Biochemist: The target is the MRH domain of human endoplasmic reticulum lectin 1: SYCFRGGVGWWKYEFCYGKHVHQYHEDKDSGKTSVVVGTWNQEEHIEWAKKNTARAYHLQDDGTQTVRMVSHFYGNGDICDITDKPRQVTVKLKCKESDSPHAVTVYMLEPHSCQYILGVESPVICKI

The starting nanobody, numbered sequentially along its chain, is: EVQLLESGGGEVQPGGSLRLSCAASGFTFSDALLSWYRQAPGKQREWVSVITYEGTTDYAESVKGRFTISRDNAKNTLYLQMSSLRAEDTAVYYCAKRDNTPRGLPYYWGQGTLVTVKP

The predicted pose of the binder on its target:
């Protein structure tokens, strides 16, 4: 399976395809703090997808590539102190060609408390 | 002090276009992750678009293909080009800067600029 890591600032992010989204911080004095933002559950994703039927597929035919963008739902994260509900995240997967096969862009938004959008852009996503 | 000042809102007919601007100060603009959000009357504020430090862009499905986010680091200004506007695009639009802190991902917001798409 594929895992992607990134982030700028206090929290760093780990996304493992078909498994989980975590945010974490490592500190010399305190060790590692980790929070589960979302966990993959196929049945939950399918129910989410029924209610969110708009999906963007970009087929770019220049003789060399097909580009896809999809969104997957990861729910059942750690309980949020503010909302008293599990954290959840919509993961936006974007295929991007690069001369570097390890190129990764990862960004995290929290539009509402404990409801996240994680963007992941990498050439590896083109092969999934 | 972080300051974000939106402009460019107004009234427009369906199918029309507007360009929103957000003048920023009080932080290193070129290092910032910048976003547009909107809030229609009686609804929660919703994410519209983001542009990263590296220039990667992303959009909510409801606006994809119609809106274009861009940034001009020399002018410390974020833009949202809106086209093919619809009645459901009527909202107050906010520019936002996200920090990354131990307590989470706090946002700094502008005062907003009103976009009205007439029926």

Structural biologist: All structures here are computed, and the changes in binding drawn from them are predictions that no experiment has checked.

Biochemist: What do Asn100Asp and Thr101Ile do in the binder's CDR3?

Structural biologist: Predicted affinity decreases, so the starting design remains the incumbent. Asn100 hydrogen-bonds to the backbone of target loop residues Val8, Trp10 and Trp11. Aspartate, lacking the amide donor, keeps only a main-chain bond to Trp10 and contact with Gly9. Position 101 also loses its backbone bond to Trp11. Either edit could be responsible.

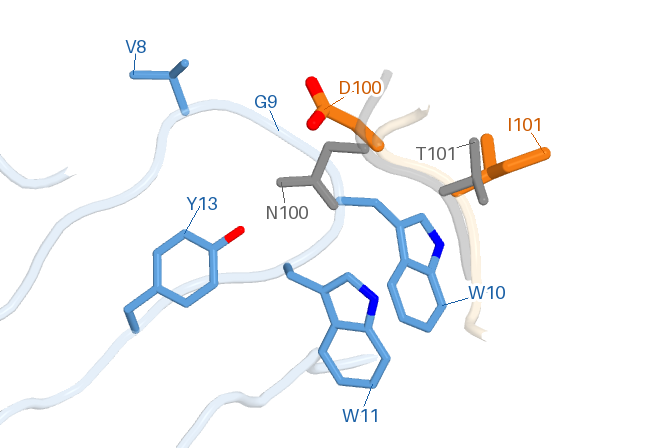
Asn100Asp and Thr101Ile, with old side chains in gray, new ones in orange, and target residues including Val8, Trp10 and Trp11 in blue. In every panel, a dashed line is a polar contact in that particular model; the text goes by what most predictions agree on, which may be fewer bonds.

Biochemist: And Leu105His with Tyr107Phe, further along CDR3?

Structural biologist: That pair lowers predicted affinity. Leu105 lies against target Met108 and Glu110, whereas histidine hydrogen-bonds to target Tyr13 and Glu110. Phenylalanine still touches Glu110 but has no hydroxyl to bond with its backbone. The new polar contacts apparently do not repay those losses.

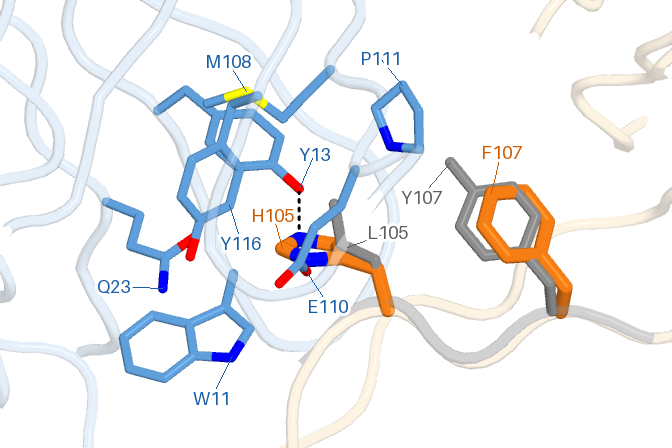
Leu105His and Tyr107Phe near target Tyr13, Met108 and Glu110.

Biochemist: What about Leu105Arg alone?

Structural biologist: Predicted affinity is about the same, and the incumbent stays. Arginine gives up leucine's contacts without finding a lasting partner, while binder Glu61 and Arg98 gain hydrogen bonds to target His58 and Tyr13. Leucine's packing seems replaceable.

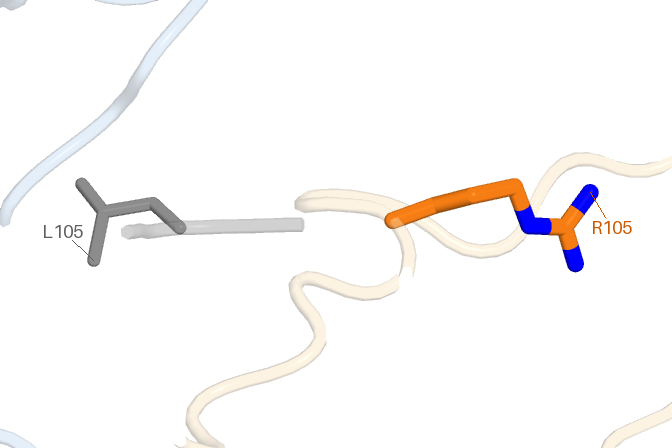
Leu105Arg, with the old binder overlaid on the new pose and no target residue near enough to draw.

Biochemist: How do Asn100Trp and Thr101Leu fare?

Structural biologist: Predicted affinity falls steeply. The original residues hydrogen-bond to the target's Val8 to Trp11 loop, but this design cannot be placed reliably, so its contacts are unknown. Bulky hydrophobic side chains may not suit such a close approach to the backbone.

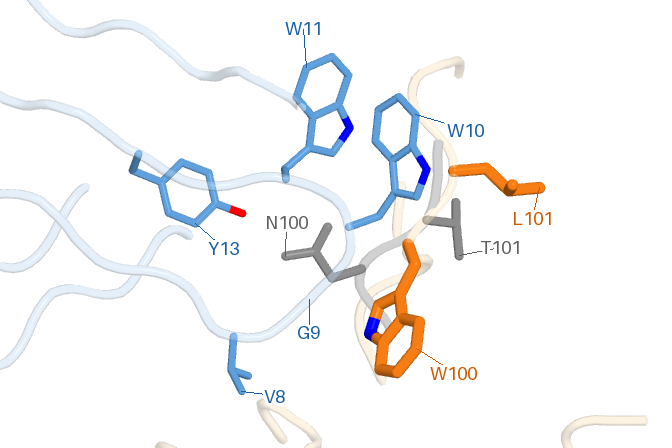
Asn100Trp and Thr101Leu beside target Val8 to Trp11 and Tyr13.

Biochemist: Suppose Asp58Ile in CDR2 joins Asn100Gln and Tyr107Arg in CDR3.

Structural biologist: There is a large decrease in predicted affinity, with no trustworthy arrangement of the complex. Binder Asp58 forms a salt bridge with target Lys92 and a hydrogen bond with target Tyr107, neither of which an isoleucine side chain can make. The other edits also alter hydrogen-bonding residues, so the blame cannot be divided.

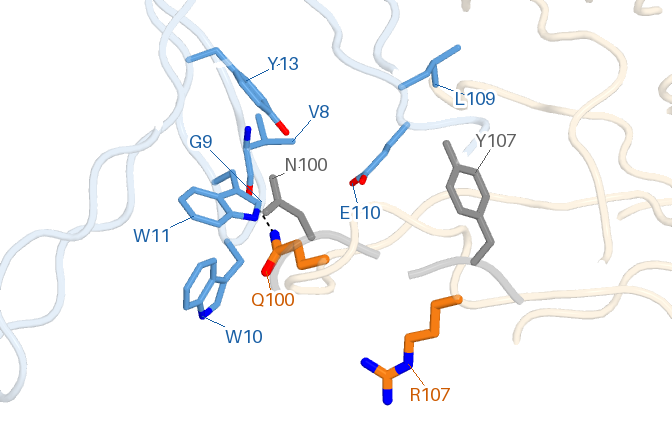
Asn100Gln and Tyr107Arg with target Val8 to Trp11, Leu109 and Glu110.

Biochemist: What does Thr56Ser do in CDR2?

Structural biologist: It leaves predicted affinity essentially level and is not adopted. Serine drops a methyl group but keeps the hydroxyl, preserving the hydrogen bond to target Glu121. An added bond to target Lys96 brings no evident net benefit.

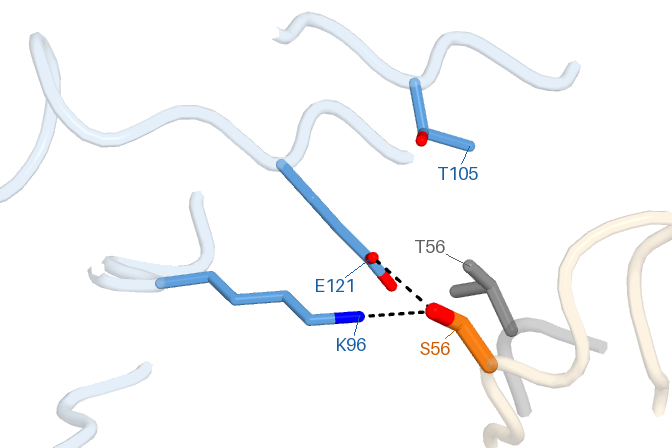
Thr56Ser among target Lys96, Thr105 and Glu121.

Biochemist: And Thr52Phe in CDR2 with Gly104Ile in CDR3?

Structural biologist: Predicted affinity drops sharply. In the incumbent, Thr52 rests against target Tyr107 and Gly104 grazes target Trp11. Both edits add bulk, and replacing glycine restricts the backbone. Crowding or a distorted loop is plausible, though the new geometry is too uncertain to tell.

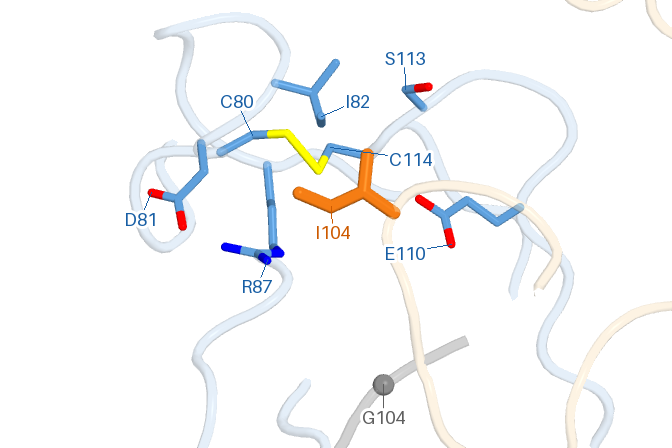
Gly104Ile, with the old binder overlaid on the new pose, near target Ile82, Arg87 and Glu110.

Biochemist: What comes of Tyr59Ser in CDR2 and Pro102Trp in CDR3?

Structural biologist: A decrease in predicted affinity, with the binder's placement left in doubt. Tyr59 bonds to target Lys92 through its backbone, while Pro102 sits against target Trp10 and makes a backbone bond to Trp11. Proline's rigid ring may help shape CDR3, but this pair does not isolate it.

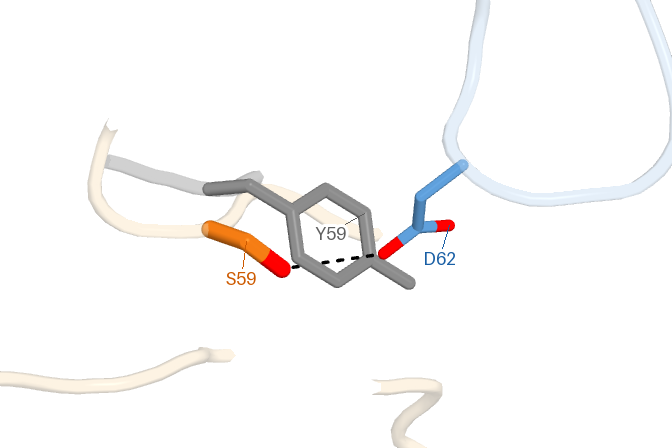
Tyr59Ser with target Asp62.

Biochemist: How about Ala32Ser in CDR1, together with Thr56Ser and Asn100Asp?

Structural biologist: Predicted affinity hardly moves, so none is kept. Neither residue at 32 engages the target steadily, and Ser56 still bonds to target Glu121. Asp100 trades asparagine's bonds to the target backbone for one to Tyr13 while staying against Gly9 and Trp11, so aspartate appears tolerable here.

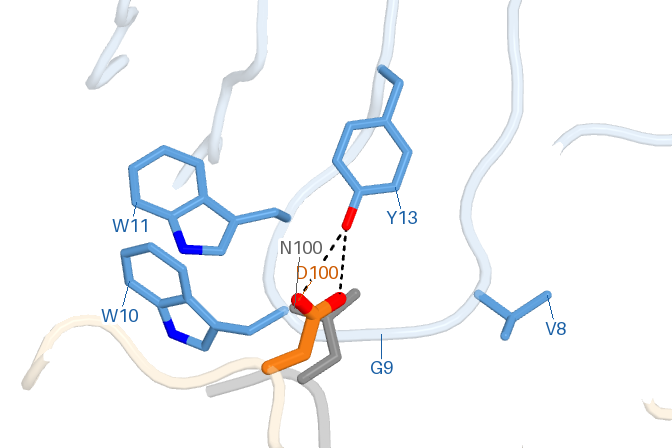
Asn100Asp beside target Gly9, Trp11 and Tyr13.

Biochemist: What if Tyr53Ser in CDR2 accompanies Thr101Ile?

Structural biologist: Predicted affinity goes down. Tyr53 originally touches target Val8, and the Thr101 backbone bonds to target Trp11; the replacements' contacts cannot be read with confidence. Thr101Ile now appears in two unfavorable designs, which casts suspicion on it without proving the case.

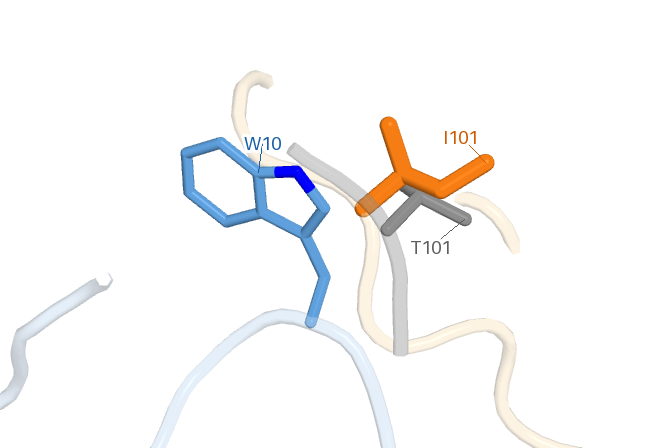
Thr101Ile next to target Trp10.

Biochemist: And Thr56Ser with Asn100Asp, leaving Ala32 alone?

Structural biologist: There is no appreciable change in predicted affinity, and the incumbent stands. Ser56 holds target Glu121, and Asp100 bonds to the backbone of target Gly9 and Trp10. Since Thr56Ser alone is neutral, Asn100Asp looks neutral too, which points to Thr101Ile as the liability in the first design.

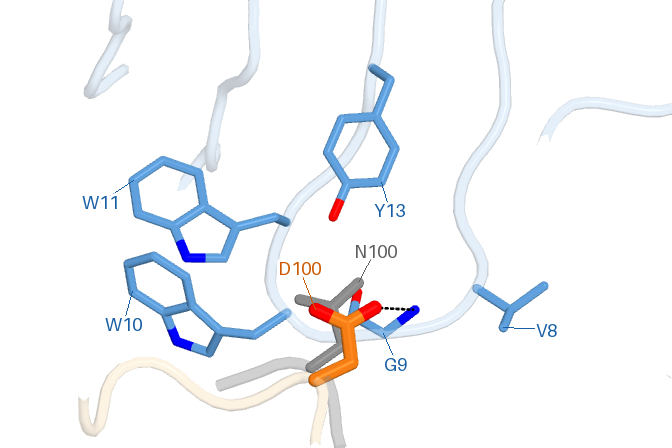
Asn100Asp alongside target Val8, Gly9, Trp10 and Trp11.

Biochemist: What happens with Leu33Trp in CDR1 plus Thr52Met and Asp58Trp?

Structural biologist: Predicted affinity decreases greatly. All three original residues gather around target Tyr107, on a strand, and all three replacements are larger. No dependable pose emerges, but I suspect overcrowding, compounded by removal of the charge that pairs with target Lys92.

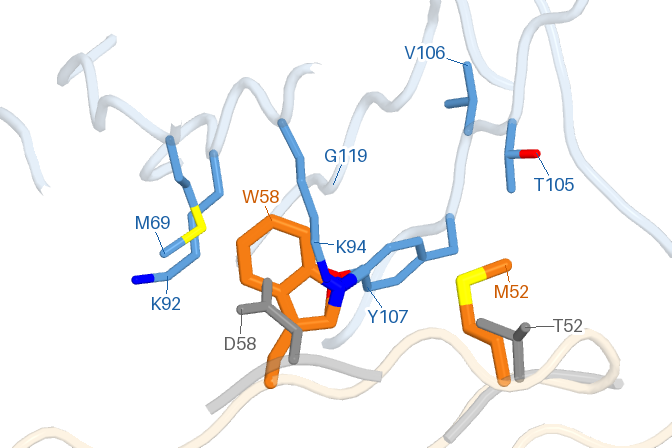
Asp58Trp and Thr52Met near target Lys92, Lys94 and Tyr107.

Biochemist: What about Tyr53Met by itself?

Structural biologist: Predicted affinity holds roughly steady, and the edit is set aside. Methionine only brushes target Val8, where tyrosine makes fuller contact, suggesting that the ring contributes little overall.

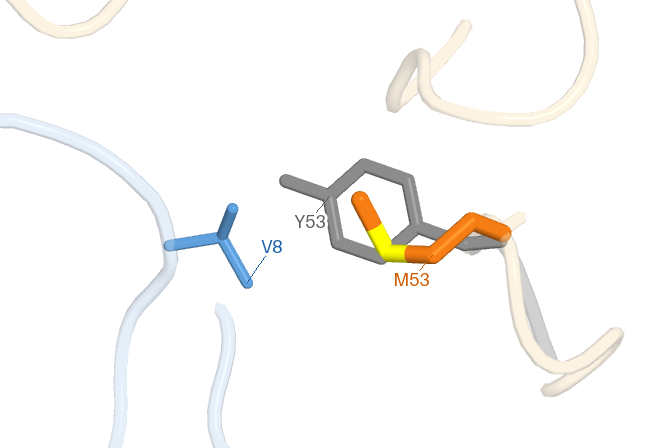
Tyr53Met with target Val8.

Biochemist: And Tyr53Ser paired with Thr56Ser?

Structural biologist: Predicted affinity increases, making this design the incumbent. Ser53 has no persistent target contact, and Ser56 retains the bond to target Glu121. Because Thr56Ser alone is neutral, Tyr53Ser probably supplies the gain, at least in this pairing. The contacts do not explain why.

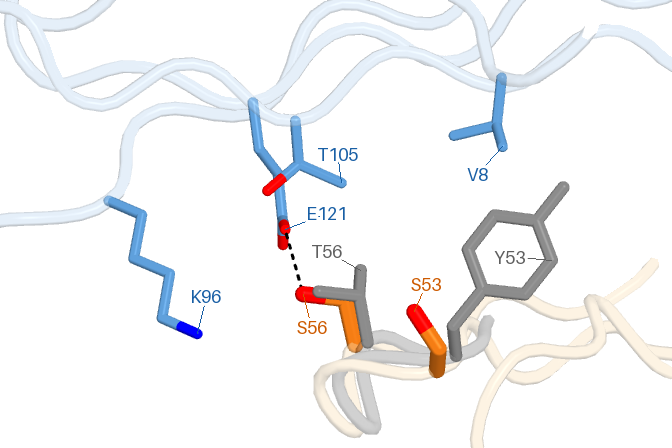
Thr56Ser and Tyr53Ser with target Val8, Lys96, Thr105 and Glu121.

Biochemist: On that background, what do Gly55Glu in CDR2 and Arg98Ile and Asn100Asp in CDR3 do?

Structural biologist: They bring a large increase in predicted affinity, and all three carry forward. Arg98 hydrogen-bonds to the backbone of target Met108, whereas isoleucine settles against target Leu109. Asp100 keeps bonds to the target backbone at Trp10 and Trp11, and position 55 has no steady partner before or after. A hydrophobic residue beside Leu109 is the likeliest explanation, given aspartate's earlier neutrality, but no design isolates it.

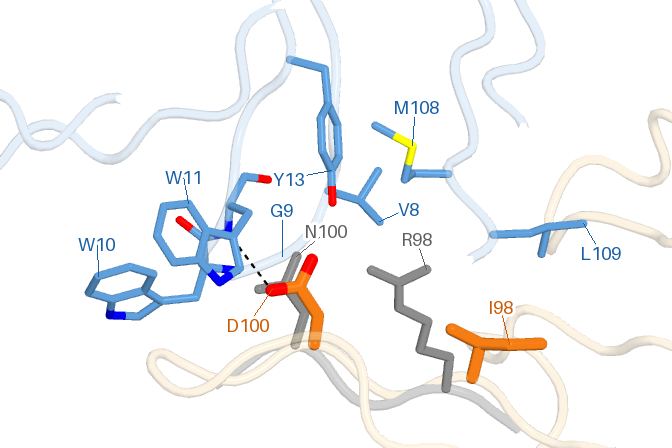
Asn100Asp and Arg98Ile near target Trp10, Trp11, Met108 and Leu109.

Biochemist: How does Val50Ile in CDR2 fare with Gly104Trp?

Structural biologist: Predicted affinity falls far below the incumbent's, and the binder's position becomes uncertain. Val50 fits against target Tyr107 and Leu109, and Gly104 just reaches target Trp11. Both designs that enlarge position 104 do very poorly, so it may need glycine's size or flexibility, although each carries another edit.

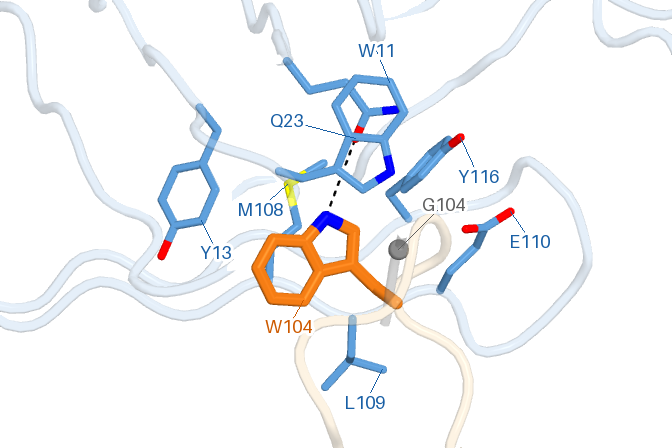
Gly104Trp, with the old binder overlaid on the new pose, among target Trp11, Tyr13 and Met108.

Biochemist: What does Asp58Tyr do alone?

Structural biologist: It sharply reduces predicted affinity, so Asp58 stays. Aspartate pairs with target Lys92 and hydrogen-bonds to target Tyr107. Tyrosine's contacts cannot be assigned reliably, but a large neutral ring cannot form that salt bridge. This single edit shows that the position matters, probably through both charge and size.

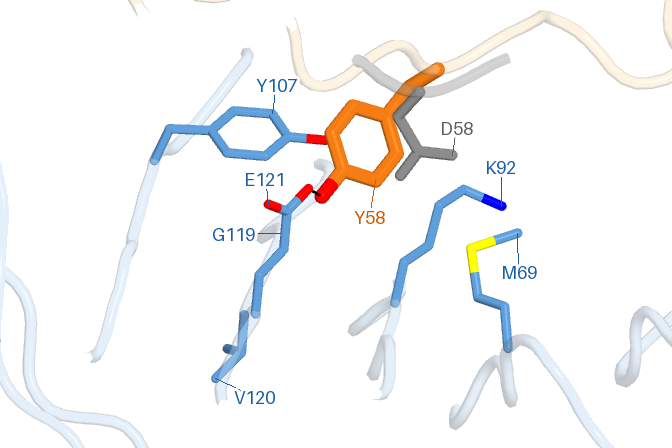
Asp58Tyr amid target Met69, Lys92, Tyr107 and Glu121.

Biochemist: And Ile98Val with Asp100Asn?

Structural biologist: Predicted affinity rises, and this becomes the incumbent. The shorter valine only skims target Met108 and Leu109. The restored asparagine can donate hydrogen bonds and reaches the backbone of target Val8 as well as Trp10 and Trp11. That may help, but aspartate and asparagine look interchangeable earlier, so neither edit earns sole credit.

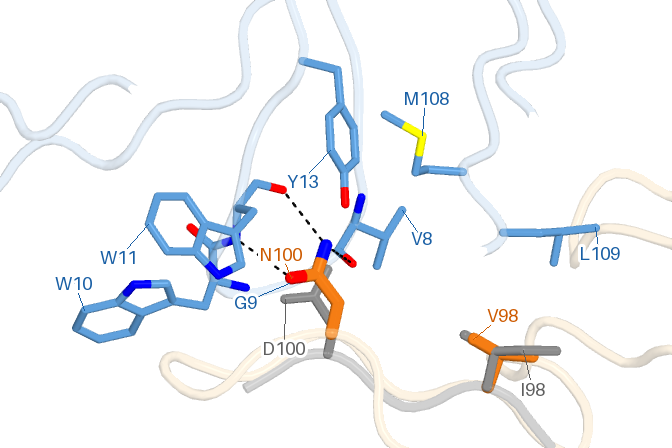
Asp100Asn and Ile98Val with target Val8 to Trp11, Met108 and Leu109.

Biochemist: What about Pro106Arg in CDR3?

Structural biologist: The edit increases predicted affinity and is kept. Neither proline nor arginine contacts the target consistently. Nearby, binder Pro102 gains a backbone bond to target Trp11, while Asn100 loses a side-chain bond to target Trp10. Removing proline may let the loop settle differently, but the contacts offer no clear cause.

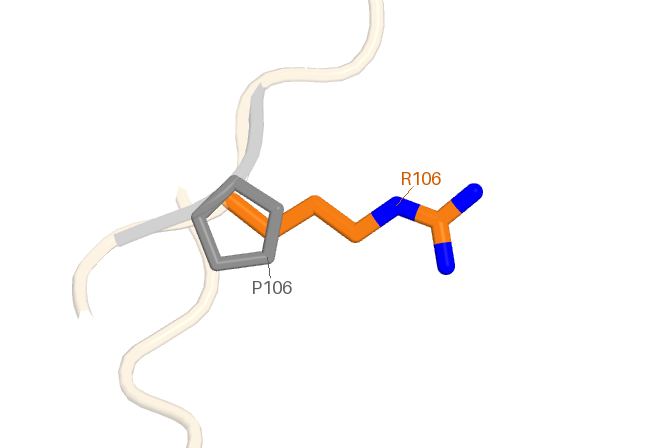
Pro106Arg, with no target residue close enough to show.

Biochemist: Which design ranks highest overall?

Structural biologist: That one, with predicted affinity far above the start and a confidently modelled interface. It carries Tyr53Ser, Gly55Glu, Thr56Ser, Arg98Val and Pro106Arg: EVQLLESGGGEVQPGGSLRLSCAASGFTFSDALLSWYRQAPGKQREWVSVITSEESTDYAESVKGRFTISRDNAKNTLYLQMSSLRAEDTAVYYCAKVDNTPRGLRYYWGQGTLVTVKP

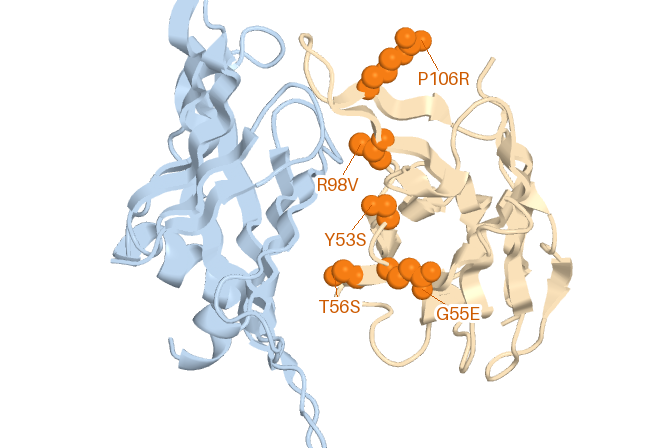
The whole final complex, with the target in pale blue, the binder in pale orange, and side chains that differ from the start as orange spheres.

Biochemist: So what does this target want from a binder?

Structural biologist: The predictions favor a close fit over its strands. Binder Leu33, Val50 and Thr52 surround target Tyr107, while Trp47, Val50 and a compact hydrophobic residue at 98 cover target Leu109. Framework Tyr37 and Trp47 meet target Pro111. The clearest preference is for aspartate at 58, facing target Lys92 and Tyr107, and a small hydroxyl residue at 56 suits target Glu121.

In CDR3, they favor asparagine at 100, with aspartate tolerated, followed by Thr101 and Pro102 along the target's Val8 to Trp11 loop. Binder Tyr107 bonds to the backbone of target Glu110. Ser53 and Arg106 are favored without any steady contact. The changes to avoid are replacing Asp58 with a hydrophobic or aromatic residue and, judging from combined edits, adding bulk around target Tyr107 or placing large hydrophobic side chains at binder positions 100 to 102 and 104.